Student: The target is a thioredoxin family protein from a Thermoplasmatota archaeon, and the binder is an antibody Fv, numbered sequentially along each chain.

Target: MSAEEKPQVSIDFIYSDTCPDCPPARKTVERVTEDMEDVEVNYHKPKDVPDMVTEYGITHVPTIIIDDEVSFVEQVNDKELKDRIEEKL

Starting design: VH: QVHLVQSGSELKKPGASVKVSCKASGYSSPLYDVKWVRQAPGQGLEWMGWIIELIDKPAYAQGFTGRFVFSLDTSVDTAFLEISSLKTEDTGIYYCATSRPIKLPNSGRVFFVLNVWGRGTLVTVSS VL: QSVLTQPPSASGTPGQSVNISCSGSSSNIGGNYVYWYQQLPGTAPKLLIYRNDIRLSGVPDRFSGSKSDTSASLAISGLRSEDEADYYCATFDTELLWLLFGGGTKLTVL

How does this design sit on the target?

Tutor: It has no reliably predicted position. All structures and binding effects here are model predictions, so experiments might show something different.

Student: In the first round, does heavy-chain L54A+V110P make the association less stable?

Tutor: Yes, it is predicted to be less stable. The edits shorten a CDR-H2 side chain and constrain the CDR-H3 backbone, but neither design docks convincingly, so contacts cannot explain the drop.

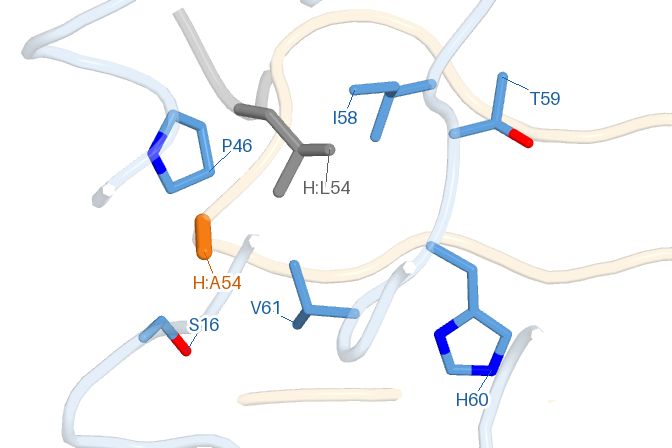
Heavy-chain L54A near target Pro46, Ile58 and Val61, with the old side chain gray, the new one orange and target residues blue. Dashes in these pictures mark polar contacts in a single prediction; the text goes by what most predictions agree on, which may be fewer bonds.

Student: How does heavy-chain R100E with light-chain D53N affect the favourability of binding?

Tutor: It is about the same in the prediction. Reversing a CDR-H3 charge and removing one in CDR-L2 leaves the placement uncertain, so we keep the starting design.

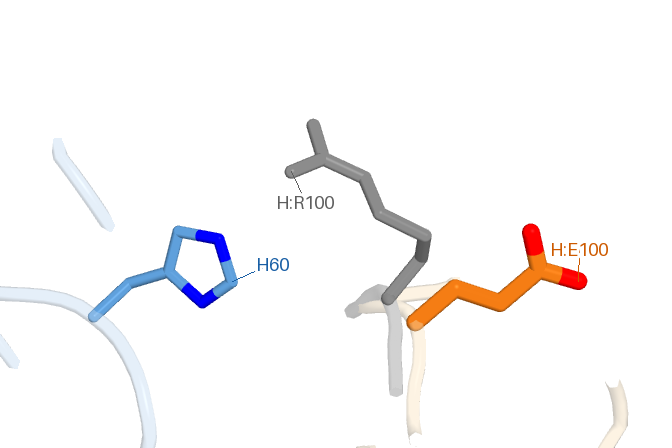
Heavy-chain R100E near target His60.

Student: What's heavy-chain Y32Q+V110T likely to do to binding?

Tutor: Likely diminish it. CDR-H1 loses an aromatic ring and CDR-H3 gains a hydroxyl, but without a dependable pose I cannot say which matters.

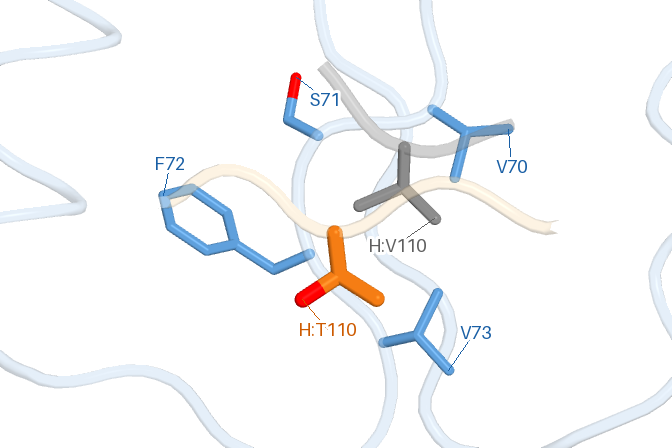
Heavy-chain V110T beside target Val70, Ser71, Phe72 and Val73.

Student: What happens to binding in the heavy-chain K103R+G108S variant?

Tutor: It likely goes up, and this becomes the working design. A credible pose appears, with CDR-H3 Ser108 resting on target Phe72 and hydrogen-bonding to target Glu80, which glycine has no side chain to do. Heavy-chain Arg103 makes no consistent contact, though the edits arrive together and cannot be credited separately.

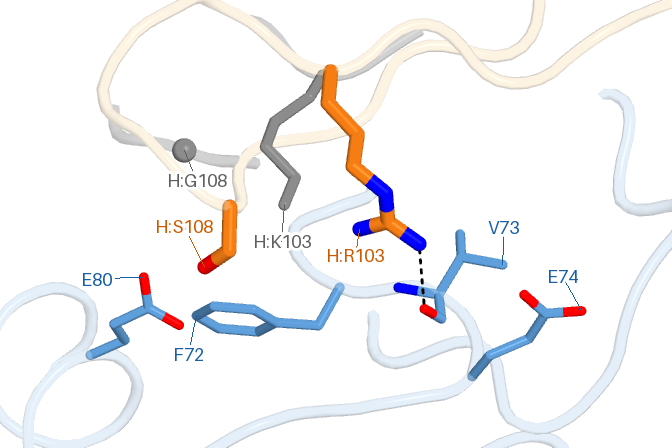
Heavy-chain K103R+G108S near target Phe72, Glu74 and Glu80, with the old binder laid onto the new pose.

Student: Is binding enhanced by heavy-chain V34A+I55L?

Tutor: Yes, predicted binding is enhanced, and both edits carry forward. In CDR-H2, Leu55 keeps isoleucine's contacts with target Pro50 and Val53 and also reaches Pro46, although heavy-chain Ile52 loses its hold on Val53. Leucine's shape may suit this nonpolar patch. Heavy-chain position 34 has no lasting target contact either way, but could contribute indirectly.

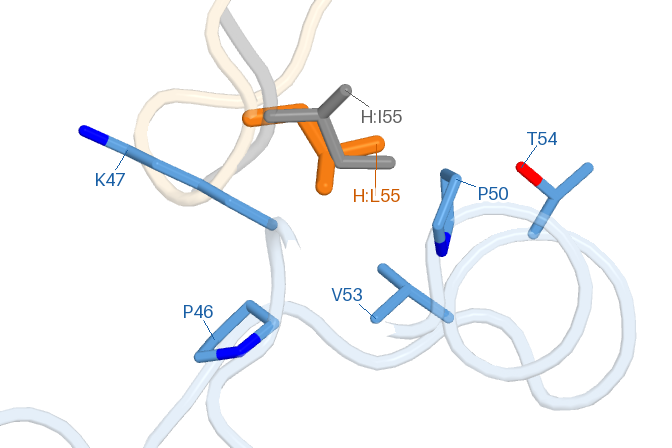
Heavy-chain I55L beside target Pro46, Pro50 and Val53.

Student: Does heavy-chain L55E outperform the working design?

Tutor: No, it is predicted to underperform badly. Leucine's packing against target Pro46, Pro50 and Val53 gives way to an uncertain pose. Burying a carboxylate against those nonpolar residues is probably too costly.

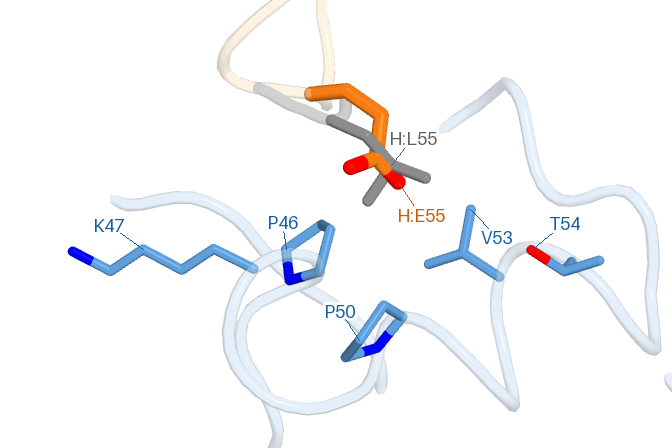
Heavy-chain L55E beside target Pro46, Pro50 and Val53.

Student: Does heavy-chain L54P with light-chain L97T destabilise the association?

Tutor: Yes, the modelled association is far less stable, with no settled pose. Heavy-chain Leu54 normally nestles against target Pro46, Ile58, Thr59 and Val61, while CDR-L3 Leu97 touches target Asp51. Proline may give up that packing and distort CDR-H2, though the light-chain edit is not separated out.

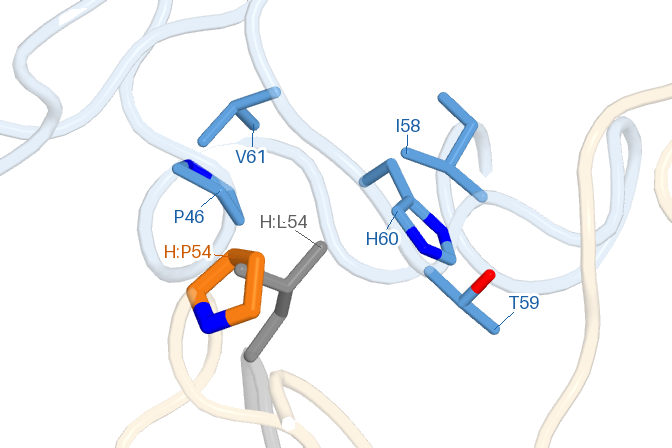
Heavy-chain L54P among target Pro46, Ile58, Thr59 and Val61.

Student: How is the favourability of binding affected by heavy-chain D56E with light-chain L97A?

Tutor: It is essentially unaffected in the prediction, so the working design stays. CDR-H2 Glu56 still touches target Lys47 but lacks aspartate's salt bridge, and light-chain Ala97 no longer reaches target Asp51. Meanwhile, heavy-chain Pro101 settles against target His60. The lost contacts seem dispensable, or are offset.

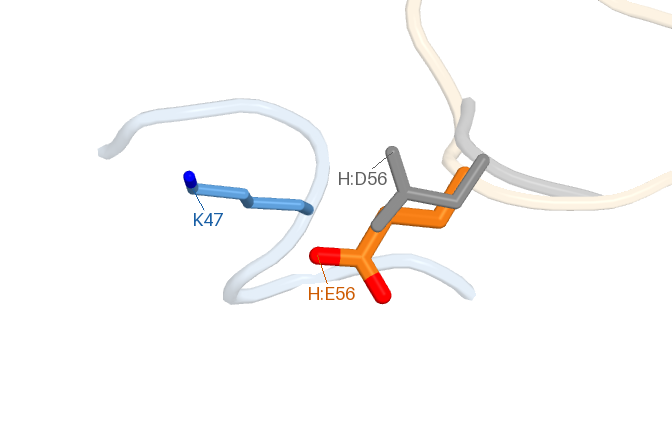
Heavy-chain D56E beside target Lys47.

Student: What's heavy-chain R109Y+F112W likely to do?

Tutor: Likely weaken binding. In CDR-H3, Tyr109 replaces an awkward like-charge approach to target Arg84 with a hydrogen bond, but forfeits the salt bridge to target Glu69. Trp112 retains phenylalanine's contacts with target His60 and Val73 while losing Gly57, Ile58 and Val70. Heavy-chain Val110 also loses its packing on target Val73 and its backbone hydrogen bond to target Ser71. The larger rings may displace the loop.

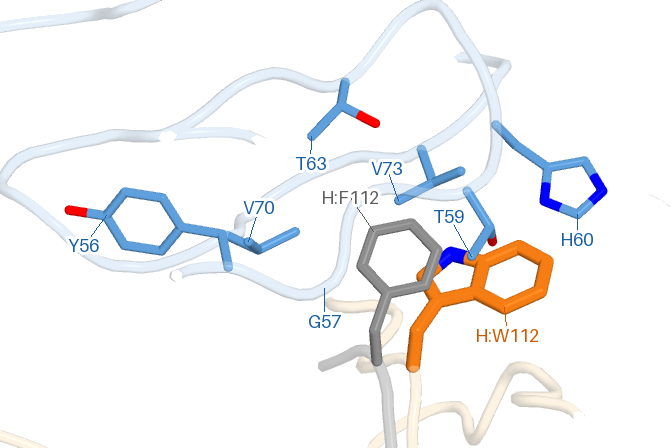
Heavy-chain F112W near target Gly57, His60, Val70 and Val73.

Student: What happens to binding with heavy-chain S99D?

Tutor: It likely goes down. This CDR-H3 serine grazes target Thr59, and aspartate only brushes Gly57, Thr59 and His60. Heavy-chain Phe112 comes off target Gly57 and Ile58, and the backbone bond to target Ser71 disappears. An unpartnered charge here seems to disturb the loop's fit.

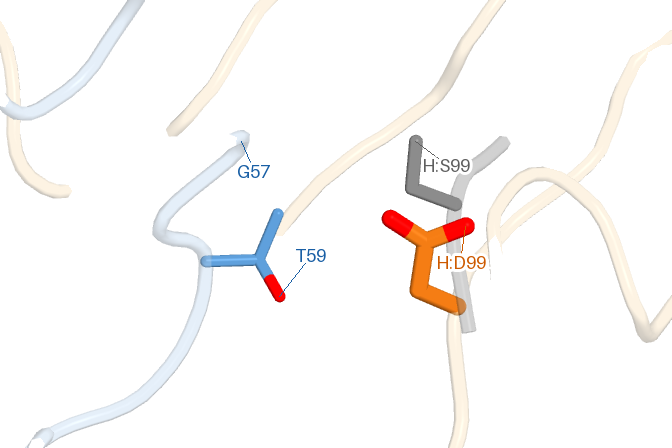
Heavy-chain S99D near target Gly57 and Thr59.

Student: Is binding enhanced by heavy-chain P101L+F112R?

Tutor: No, predicted binding is greatly diminished, and the docking becomes unreliable. CDR-H3 Pro101 only skims target His60, whereas heavy-chain Phe112 lies against target Gly57, Ile58, His60, Val70 and Val73. A charge on that largely nonpolar surface is a plausible cause, but neither edit is tested alone.

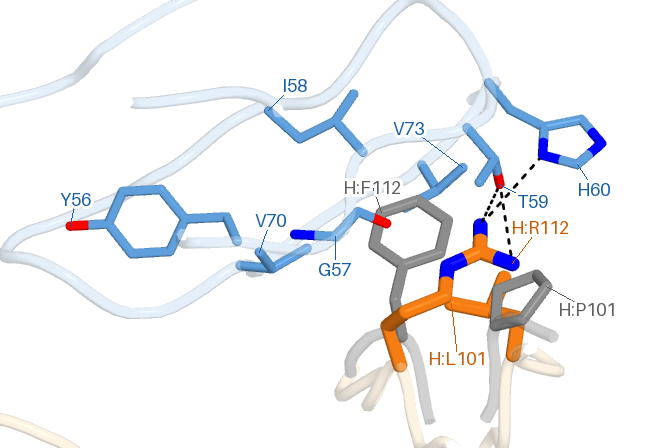
Heavy-chain P101L+F112R near target Ile58, His60, Val70 and Val73.

Student: Does heavy-chain Y32D with light-chain F92L outperform the working design?

Tutor: No, it underperforms in the prediction. CDR-H1 Tyr32 leans on target His60, but aspartate hardly reaches His60 or Thr59. In CDR-L3, Leu92 keeps phenylalanine's contact with target Glu55 and loses Thr54. The backbone bond to target Ser71 goes too. Losing broad aromatic faces probably loosens the fit.

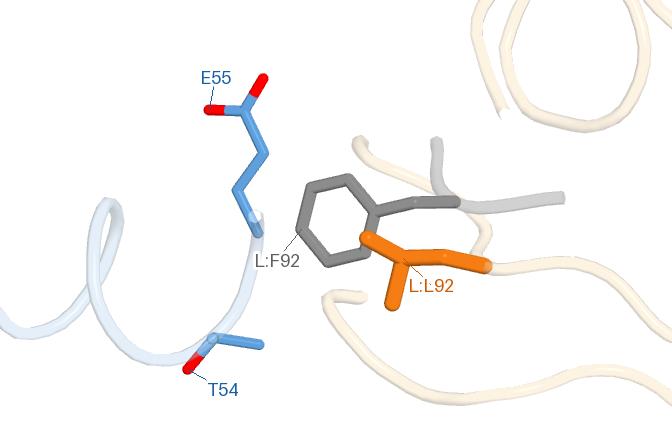
Light-chain F92L beside target Thr54 and Glu55.

Student: Does heavy-chain D56R+S99D make the association less stable?

Tutor: Yes, it is predicted to be far less stable, with no trustworthy pose. S99D alone does less harm, which implicates D56R. Heavy-chain Asp56 pairs with target Lys47, and arginine would presumably turn that attraction into repulsion.

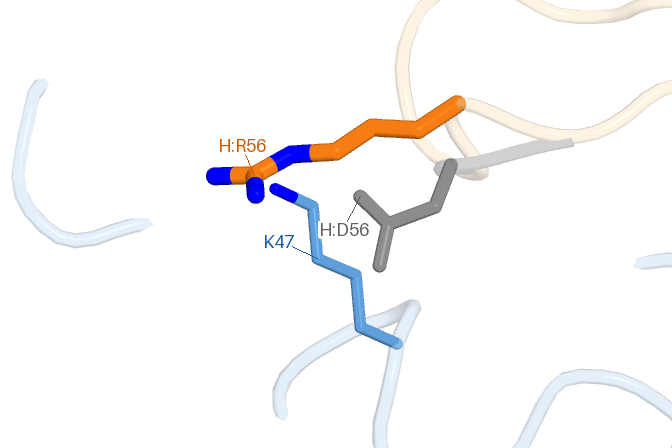
Heavy-chain D56R near target Lys47, with the variant laid onto the earlier design's pose.

Student: How does heavy-chain F111Y affect the favourability of binding?

Tutor: The prediction hardly moves, and we keep phenylalanine. Neither ring at this CDR-H3 position engages the target consistently. Neighbouring Val110 simply trades its backbone hydrogen bond with target Ser71 for one with target Val70.

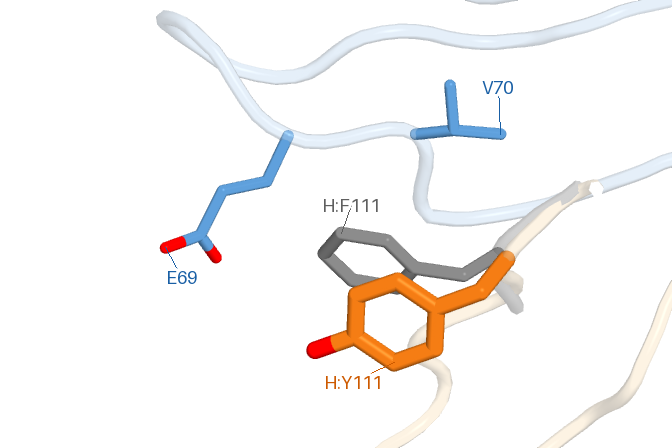
Heavy-chain F111Y near target Glu69 and Val70.

Student: What's light-chain F92W+L99W likely to do to binding?

Tutor: Likely enhance it, and both edits join the working design. In CDR-L3, Trp92 preserves the packing on target Thr54 and Glu55. Where light-chain Leu99 has no steady contact, Trp99 lies against target Glu55 and hydrogen-bonds to the backbone of target Thr54. Tryptophan's reach and ring NH may suit this helix. Heavy-chain Ile52 and Pro101 also gain packing on target Val53 and His60, respectively.

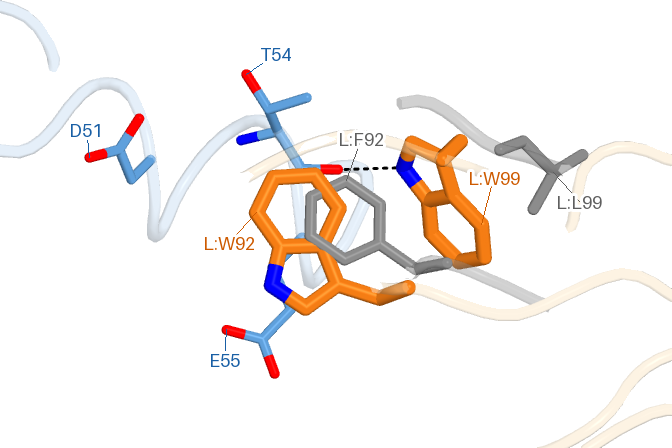
Light-chain F92W+L99W beside target Asp51, Thr54 and Glu55.

Student: What happens to binding in the heavy-chain P101I variant?

Tutor: It likely goes up a lot, and we keep the edit. Isoleucine sits against target His60 as proline does, so the contact changes lie elsewhere. Heavy-chain Arg103 now forms a salt bridge with target Glu74 and a hydrogen bond to the backbone of target Val73. Heavy-chain Val110 packs against target Ser71, and heavy-chain Arg109 leaves the like-charged target Arg84. Replacing proline may let CDR-H3 settle more comfortably.

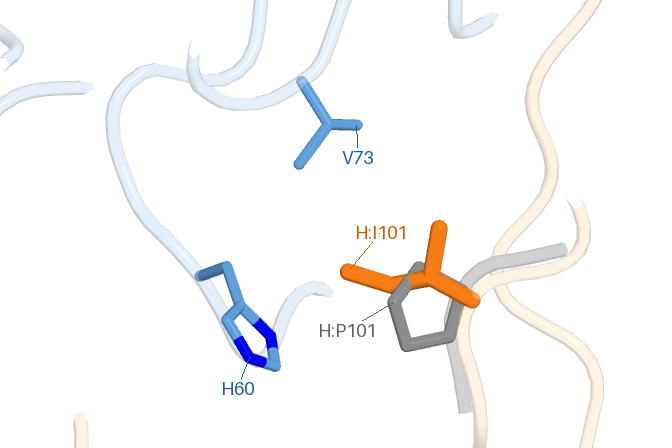
Heavy-chain P101I near target His60 and Val73.

Student: Which design is best overall?

Tutor: The one carrying heavy-chain V34A+I55L+P101I+K103R+G108S and light-chain F92W+L99W. It has a confident modelled interface and is predicted to bind far better than the start.

Final design: VH: QVHLVQSGSELKKPGASVKVSCKASGYSSPLYDAKWVRQAPGQGLEWMGWIIELLDKPAYAQGFTGRFVFSLDTSVDTAFLEISSLKTEDTGIYYCATSRIIRLPNSSRVFFVLNVWGRGTLVTVSS VL: QSVLTQPPSASGTPGQSVNISCSGSSSNIGGNYVYWYQQLPGTAPKLLIYRNDIRLSGVPDRFSGSKSDTSASLAISGLRSEDEADYYCATWDTELLWWLFGGGTKLTVL

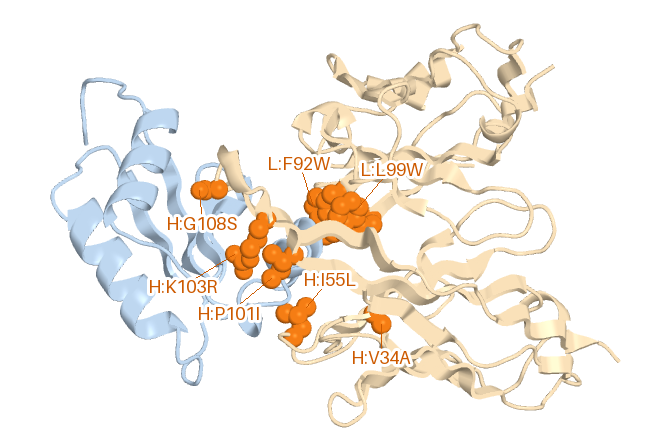
The whole final complex, with the target pale blue, the binder pale orange and side chains that differ from the start as orange spheres.

Student: What does this target want from a binder?

Tutor: The predictions favor nonpolar packing with well-placed charges around it. Heavy-chain Leu54 and Leu55 cover the target patch formed by Pro46, Pro50, Val53, Ile58 and Val61, while heavy-chain Val110 and Phe112 cover the target strand from Val70 to Val73. Target His60 takes heavy-chain Tyr32 and Ile101, and target Thr54 and Glu55 take the light-chain tryptophans at 92 and 99.

Heavy-chain Arg103 and Arg109 complement target Glu74 and Glu69, and light-chain Arg51 also pairs with Glu69. Target Lys47 accepts either acidic side chain at heavy-chain 56.

The predictions disfavor a negative charge at heavy-chain 55 or 99. From combined edits, they also suggest avoiding arginine at heavy-chain 56 or 112, tryptophan at 112, proline at 54, and the loss of aromatic rings at heavy-chain 32 and light-chain 92.